# An antibody Fv against a Corynebacterium helix-turn-helix protein

The target, a Corynebacterium helix-turn-helix domain-containing protein: PGVGMNKSPIYQWPAGRLLQAAREQKGLSMRAAAKIAGISESRWRQIECGWKKTNGELIETRPTPLNLVKCAKAVGAAPDELLVAAGMKNAVTTSATRDDLHAIVDTLTPAEVTAVLGFIAGIQTEQATHLI

The starting Fv: VH: EVQLQQSGPELVQPGASVKISCKTSGYNFDWFATHWVKQSHGKSLEWIGGIPTEFDETSYKQSFKDKATLTVDKSSSTAYMELNSLTSEDSAVYYCATWVFGYWGQGTLVTVSA VL: DILLTQSPAILSVSPGERVSFSCRASQSISDDLHWFQQRINGSPRLLIEYATDSASGIPSRFSGSGSGTDFTLTINSVESEDIADYYCQQVKTAVRTFGSGTKLEIK

Structure prediction before any mutation:
């Protein structure tokens, strides 16, 4: 599977990659997903790929926030996750939250650790479900 | 937050070269091309060229092909533009931009002394 | 290269008035046109992408319309902070081009 991956320096476009994964997990063609989203298949392809080609030249494309949200909903992906991946919305500051979590975890009892691990597992299951 | 920080003003003599930097943060530099735009005093914006980080398809406006050279340094998330053989016509503010022009640097003033 | 002609060169209006900026392309560019604002001593700021779609964080008083060769940026009630130059840009081709700009003045 490695050889075809070089096609993408459109570029590791993370919002498009998330969108593609969600669409494929639902078993939707680009045409079907675009119809659900209310945009053209050509526009869907541009949004997934992040670039278009004119006369042999690659030209980067950028979805509108509205179109990105429409695409997310069409494939059951979280709109905010795609907006963050597209740089259209600030991510939650994970380093401060992570530092806070590390400090708290060091003080937990074994029972509290078990409860936290259960909560984390629930979050991870929900994320996996959204990718289907 | 996305930031593009350009190098400071340059005062140079005719015939010299200058290299302007555009250091980026707050996004994955590898995901987007960096574009460069010239604005002479009191004049419109003029696209110079664009350089994708991850593939070899740097593009230039024809009039800048012999004037400007665009490069990137992935390890420092920095784009560069070198202008050669400077004349007074090259005196301008130069901007970098990314995200299909959604984010812009603060501009770098280049003054070619008479 | 695709030429973008902006008119008029200068618009002078009172606060609260509606104003429209025109941009004409030398050939069809579909909806591949962006609008930018540039305040004095500032960097360009993306207002409208793909002819009609507001960029993130842009006030609702700004709107764009048109397709093909004729495009319009409209401010439906001008505010004093809107004093700036306004530029259109085509992104249909690899060689991007900007219009000559329209200066907005507030009386």
């Amino acid at each position: 599977p490695g050889v075809g991956m070089n096609k993408s320096p459109i570029y590791q476009w993370p919002a498009g990659r998330l969108l593609q994964a969600a669409r494929e997990q639902k078993g939707l063609s680009m045409r079907a997903a675009a119809k659900i989203a209310g945009i053209s298949e050509s526009r869907w392809r541009q949004i997934e790929c992040g670039w278009k080609k004119t006369n042999g030249e690659l030209i980067e494309t950028r979805p509108t926030p509205l179109n990105l949200v429409k695409c997310a909903k069409a494939v059951g992906a979280a709109p905010d996750e795609l907006l963050v991946a597209a740089g259209m919305k600030n991510a939650v500051t994970t380093s401060a939250t992570r530092d806070d979590l590390h400090a708290i975890v060091d003080t937990l009892t074994p029972a509290e650790v078990t409860a936290v691990l259960g909560f984390i597992a629930g979050i991870q299951t929900e994320q996996a479900t959204h990718l289907i | 937050e996305v930031q593009l920080q350009q190098s400071g003003p340059e005062l140079v003599q005719p015939g010299a070269s200058v290299k302007i930097s555009c250091k980026t943060s707050g996004y994955n530099f590898d995901w987007f091309a960096t574009h460069w735009v010239k604005q002479s005093h009191g004049k419109s914006l003029e696209w110079i060229g664009g350089i994708p980080t991850e593939f070899d398809e740097t593009s230039y406006k024809q009039s800048f092909k012999d004037k400007a050279t665009l490069t990137v340094d992935k390890s420092s998330s920095t784009a560069y533009m070198e202008l050669n053989s400077l004349t007074s016509e090259d005196s301008a503010v130069y901007y970098c931009a990314t995200w299909v022009f959604g984010y812009w640097g603060q501009g770098t003033l280049v003054t070619v002394s008479a | 290269d695709i030429l973008l002609t902006q008119s008029p060169a200068i618009l002078s209006v009172s606060p609260g008035e509606r104003v429209s900026f025109s941009c004409r392309a030398s050939q069809s560019i579909s909806d591949d046109l962006h609008w930018f604002q540039q305040r004095i001593n500032g960097s360009p700021r993306l207002l409208i992408e793909y002819a009609t779609d507001s960029a993130s964080g842009i006030p609702s008083r700004f709107s764009g319309s048109g397709s093909g060769t004729d495009f319009t940026l409209t401010i439906n009630s001008v505010e004093s902070e809107d004093i700036a130059d306004y530029y259109c840009q085509q992104v249909k081709t690899a060689v991007r081009t900007f219009g000559s700009g329209t200066k907005l003045e507030i009386k």

The site spanned helical residues around R43, L66 and A86, strands between W51 and E60, and neighbouring loops. Fv residues are marked HC or LC and numbered sequentially along each chain; unmarked residues are the target's. All structures and effects came from computation, not experiment.

## The heavy-chain loops

Carrying HC F55→L and HC V100→Q, the first mutant was probably a weaker binder than the starting Fv. Neither could be placed reliably on the target, so contacts offered no explanation.

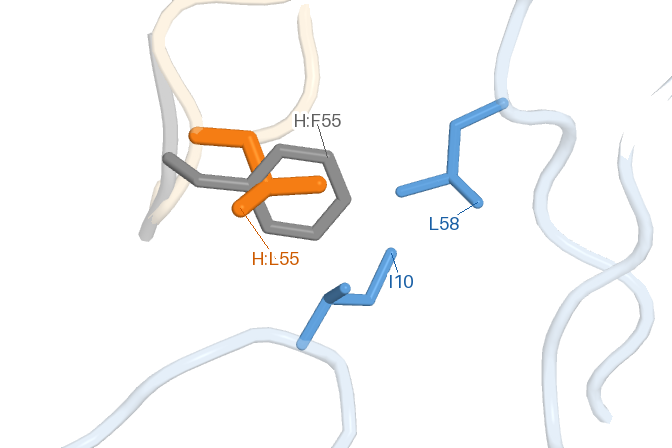
HC F55→L near I10 and L58, with the old binder overlaid on the new pose (old side chain gray, new orange, target blue). Each close-up shows one of several predicted models, with close polar atoms joined by dashes; the text follows the consensus of the predictions, so the two can differ.

The HC F32→E mutant was also expected to bind more weakly than the start. Its position on the target was equally uncertain.

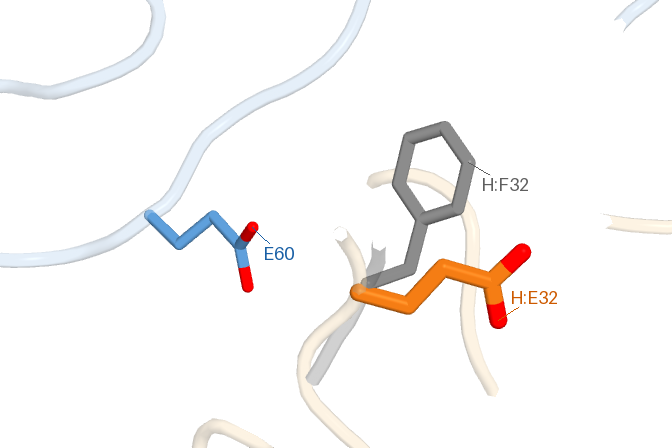
HC F32→E near E60, with the old binder overlaid.

Grafting HC W31→F onto the start improved its predicted grip, making this the incumbent. A credible pose emerged, with HC F31 lying against A86 and G87 and its backbone hydrogen-bonding to R62. The smaller ring perhaps fitted that spot more easily than an indole.

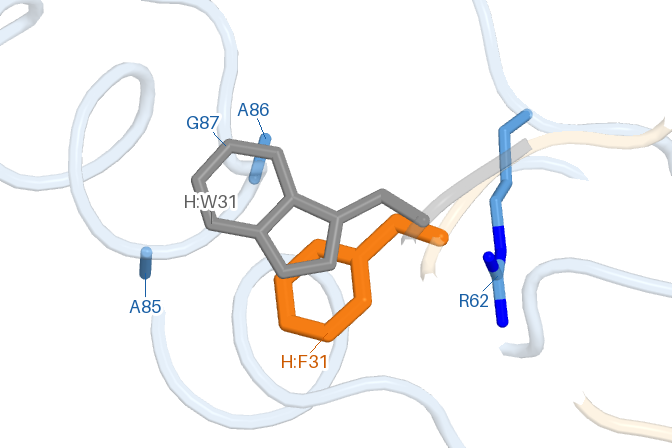
HC W31→F with R62, A85, A86 and G87, the old binder overlaid.

With HC F32→R and LC E49→H, the modelled hold loosened. HC R32 traded the ring's contacts with R62 and M88 for W13 and a salt bridge to E60, while LC H49 lacked the glutamate's hydrogen bonds to T64 and N67. The Fv shifted, and HC N28 left G87. The new ion pair apparently could not cover those losses.

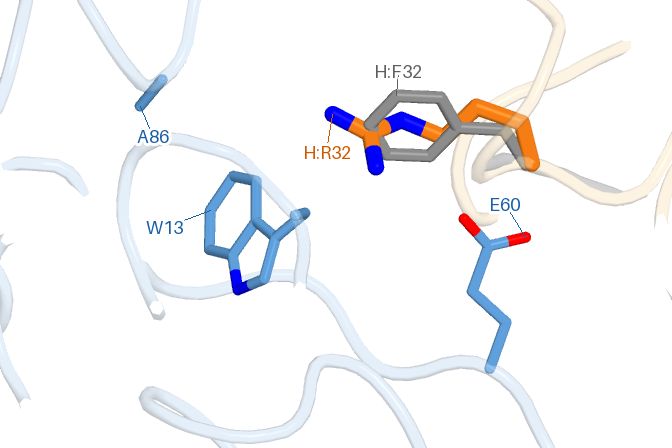
HC F32→R with W13, E60 and A86, the old binder overlaid.

## Around R43, K52 and L66

Carrying HC W99→Q, LC D31→E and LC K92→Y, the Fv was probably a much stronger binder, and it became the incumbent. The longer LC E31 kept the hydrogen bond to S40 and also reached the R43 backbone. LC Y92 retained backbone bonds to K52 and T54, rested against T54, and removed a positive charge near K52. HC Q99 only grazed P65 and M88, where the tryptophan had packed. No single mutation could take the credit.

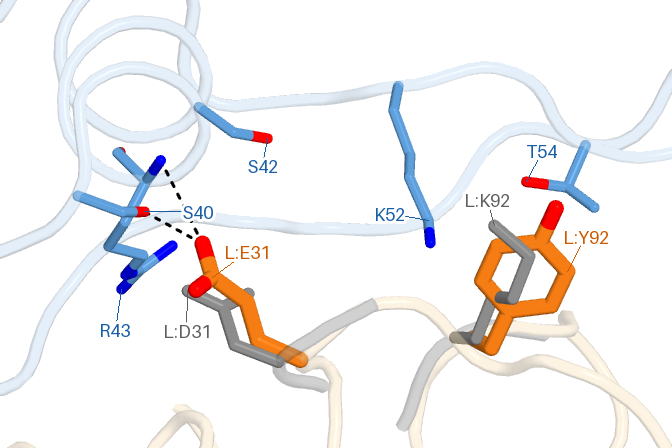
LC K92→Y and LC D31→E with S40, S42, R43, K52 and T54.

The HC Y27→R, LC Y50→D, LC D53→Y mutant was expected to bind far more weakly than the incumbent. Each new residue found a partner: HC R27 bonded to the V84 backbone, LC D50 replaced ring packing on R43 with a salt bridge, and LC Y53 met T64. But the pose moved, breaking the bonds from HC N28 to G87 and HC F31 to R62, which likely mattered more.

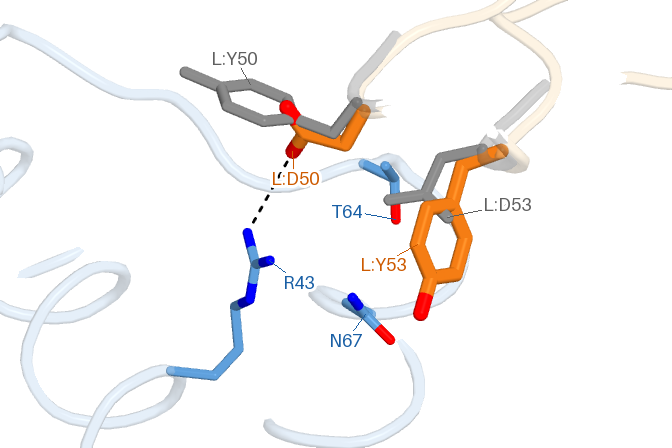
LC Y50→D and LC D53→Y with R43, T64 and N67, the old binder overlaid.

Grafting LC S56→R onto the incumbent loosened its predicted grip. The serine had sat against L66, whereas the arginine only brushed it, and LC E31 lost the R43 backbone. A long cation seemed ill suited to the start of this helix.

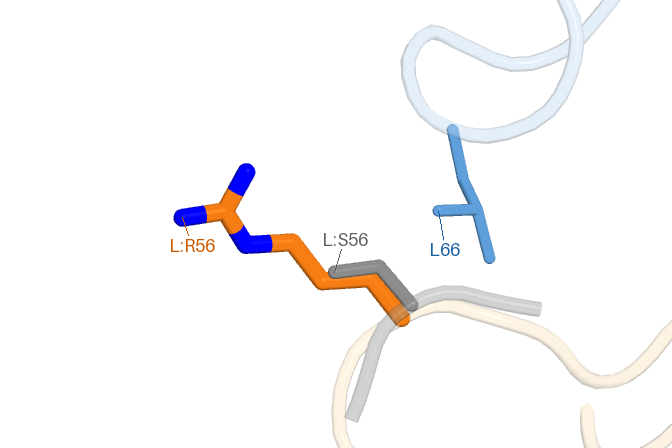
LC S56→R beside L66.

With LC V91→A, the modelled hold was essentially unchanged, and the incumbent stayed. The valine had hardly reached K52 and I59, so trimming it presumably cost little. The alanine's backbone bond to K52 brought no clear benefit.

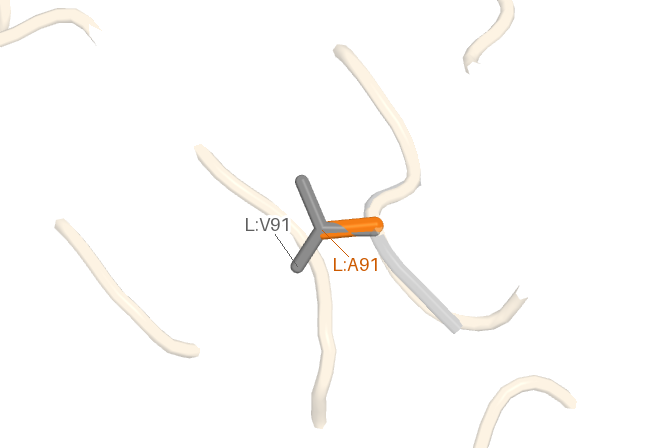
LC V91→A, with no target residue close enough to draw.

Carrying LC Y92→R, the Fv was probably a weaker binder. The backbone bonds to K52 and T54 survived, but the packing on T54 went and a positive charge returned beside K52. This suggested that the tyrosine had contributed to the earlier gain.

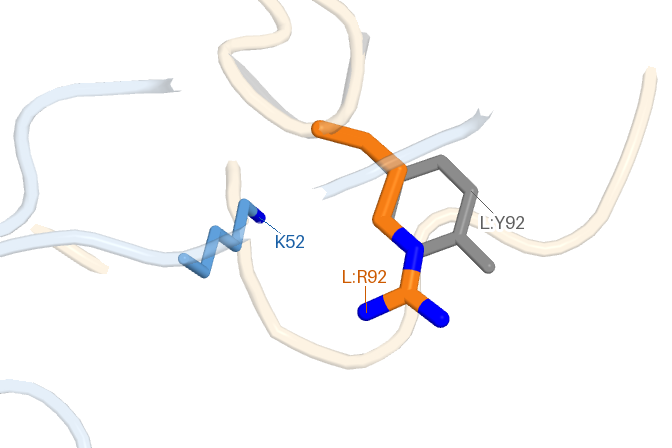
LC Y92→R beside K52, with the old binder overlaid.

The LC Y50→I, LC S56→R mutant was expected to bind far more weakly. LC I50 still touched R43, but LC R56 had no lasting contact, and the shifted pose cost LC E49 its bond to the T64 backbone. Since LC S56→R alone had done less harm, the flat ring against R43 probably mattered too.

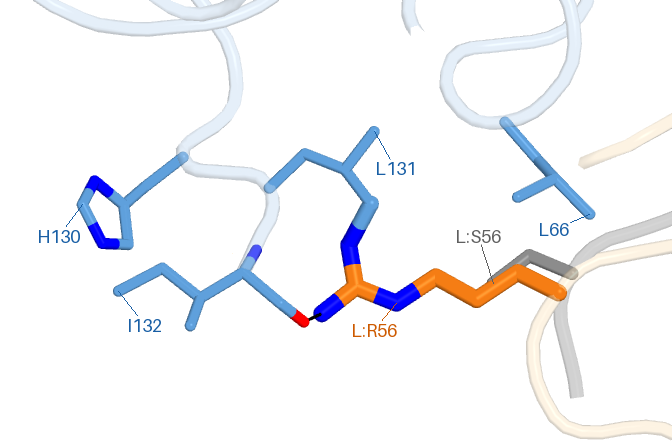
LC S56→R with L66, H130, L131 and I132.

## The strands and their flanks

Grafting HC G26→L, HC A33→T and HC E57→T onto the incumbent left its predicted grip about the same, and none was kept. HC T33 hydrogen-bonded to E60, which the alanine had only skimmed, while HC L26 and HC T57 made no persistent contact. HC E54 gained a salt bridge to R62 and HC F55 left I10, so gains and losses may have cancelled.

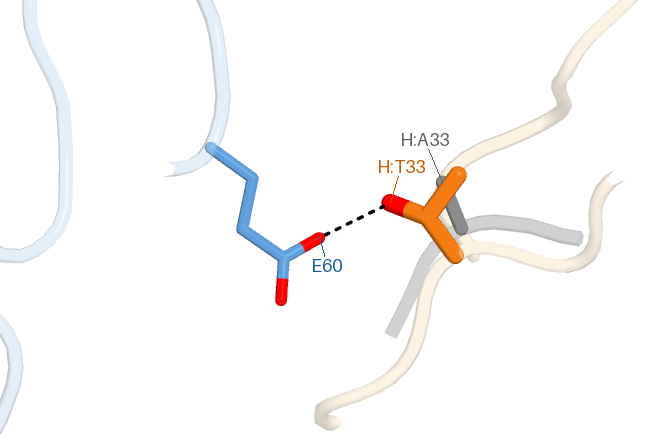
HC A33→T beside E60.

With HC P52→F, LC Y50→T and LC V91→L, the modelled hold loosened sharply. No dependable pose remained to explain why, although this mutant too had lost the ring against R43.

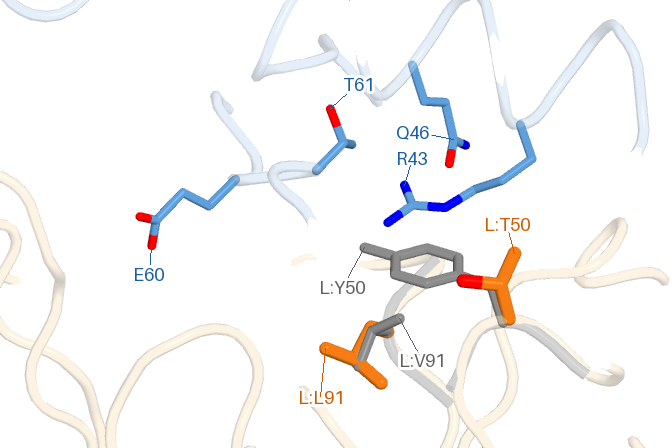
LC Y50→T and LC V91→L, overlaid on the earlier pose, with R43, Q46, E60 and T61.

Carrying HC F55→M and LC E31→Q, the Fv was probably a weaker binder. The methionine lay on W51 and L58 instead of I10. LC Q31 lost the hydrogen bonds to S40 and the R43 backbone, perhaps because a neutral amide is a poorer acceptor than a carboxylate.

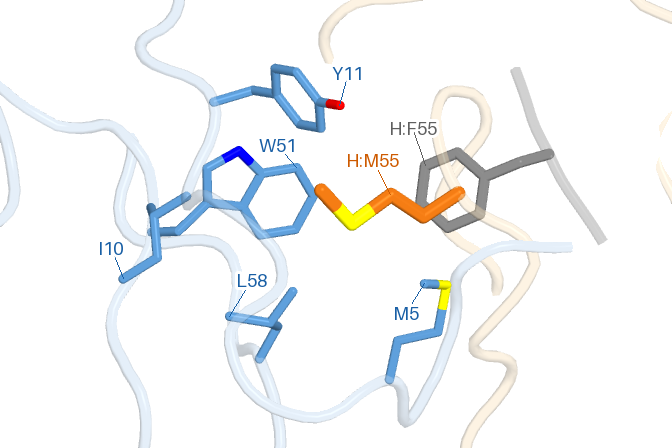
HC F55→M with M5, I10, Y11, W51 and L58.

The HC N28→V mutant was expected to bind far more weakly. Valine preserved both the packing and the main-chain bond to G87, so local contacts did not explain the drop. Elsewhere, LC E49 lost the T64 backbone; the branched side chain may have subtly changed how the Fv sat.

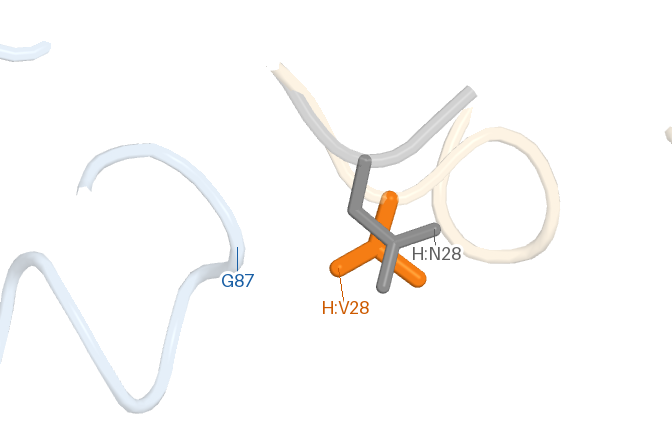
HC N28→V beside G87.

Grafting HC P52→L and LC S56→D onto the incumbent improved its predicted grip, and both were carried forward. Where proline had made no lasting contact, HC L52 settled on the hydrophobic W51 and L58, and HC F55 left I10 for W51. LC D56 stayed against L66 and added a bond to its backbone, as suits a short acid near a helix's amino end. Either mutation, or both, could have been responsible.

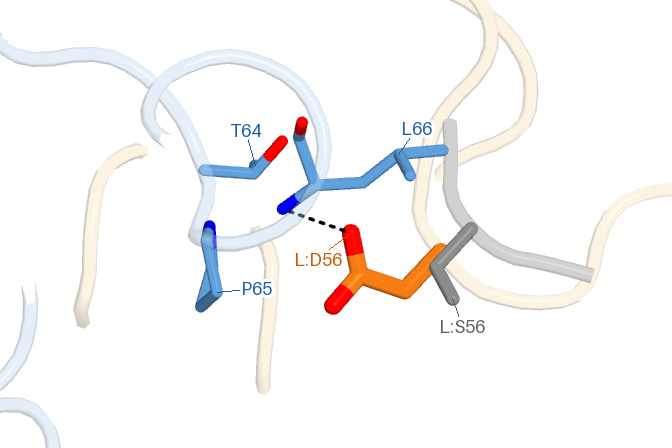
LC S56→D with T64, P65 and L66.

With HC S59→G and LC D32→T, the modelled hold loosened greatly. HC S59 had only grazed E57, but LC D32 had hydrogen-bonded to Q46 and formed a salt bridge with K52. Threonine did neither, and LC Y92 also lost its bond to K52, making the missing acid the likelier cause.

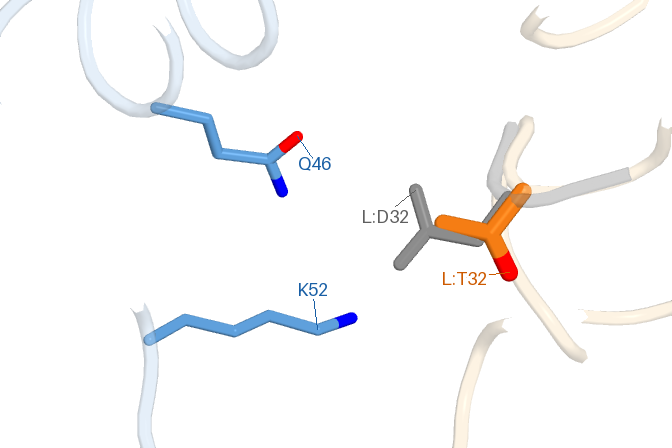
LC D32→T with Q46 and K52.

Carrying HC F55→Y and LC D56→K, the Fv was probably a much weaker binder. The tyrosine still covered W51 and L58, but the lysine gave up the L66 backbone bond and nearly all contact there. The LC E49 bridge to R43 and the LC S54 bond to N67 also went. As with arginine, a cation at LC 56 was the natural suspect.

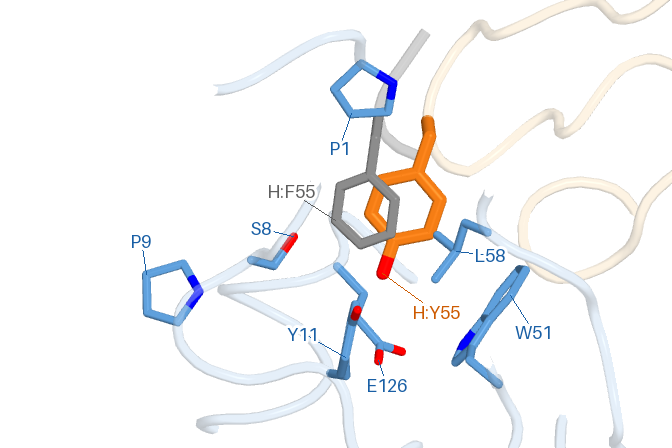
HC F55→Y with P1, S8, P9, Y11, W51, L58 and E126.

## The whole interface

The best design combined HC W31→F, HC P52→L and HC W99→Q with LC D31→E, LC S56→D and LC K92→Y. It had a confidently modelled interface and was predicted to bind far better than the start.

Its sequence: VH: EVQLQQSGPELVQPGASVKISCKTSGYNFDFFATHWVKQSHGKSLEWIGGILTEFDETSYKQSFKDKATLTVDKSSSTAYMELNSLTSEDSAVYYCATQVFGYWGQGTLVTVSA VL: DILLTQSPAILSVSPGERVSFSCRASQSISEDLHWFQQRINGSPRLLIEYATDSADGIPSRFSGSGSGTDFTLTINSVESEDIADYYCQQVYTAVRTFGSGTKLEIK

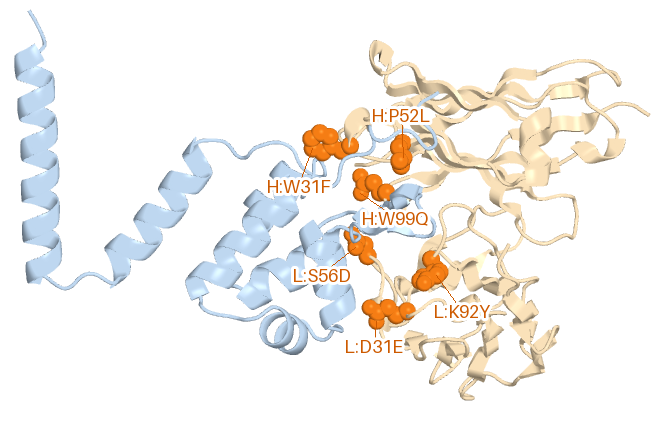
The final complex, with the target pale blue, the binder pale orange and side chains changed from the start as orange spheres.

On the LC, the predictions favored acids facing the target's basic and hydrogen-bonding groups: LC E31 at S40, LC D32 at Q46 and K52, LC E49 at R43, T64 and N67, and LC D56 at the L66 backbone. They also favored tyrosines at LC 50 and LC 92, against R43 and T54.

On the HC, they favored asparagine at HC 28 beside G87 and phenylalanine at HC 31 against A86 and G87. The best design also placed HC F32 on M88, and the nonpolar HC L52 and HC F55 on W51 and L58, though those choices were less cleanly tested.

They argued against positive charge at LC 56 or LC 92, charge of either sign at HC 32, valine at HC 28, and neutralizing the LC acids. New salt bridges did not rescue mutants whose pose had shifted, so the predictions favored adding contacts while leaving the bonds to G87, R62 and T64 intact.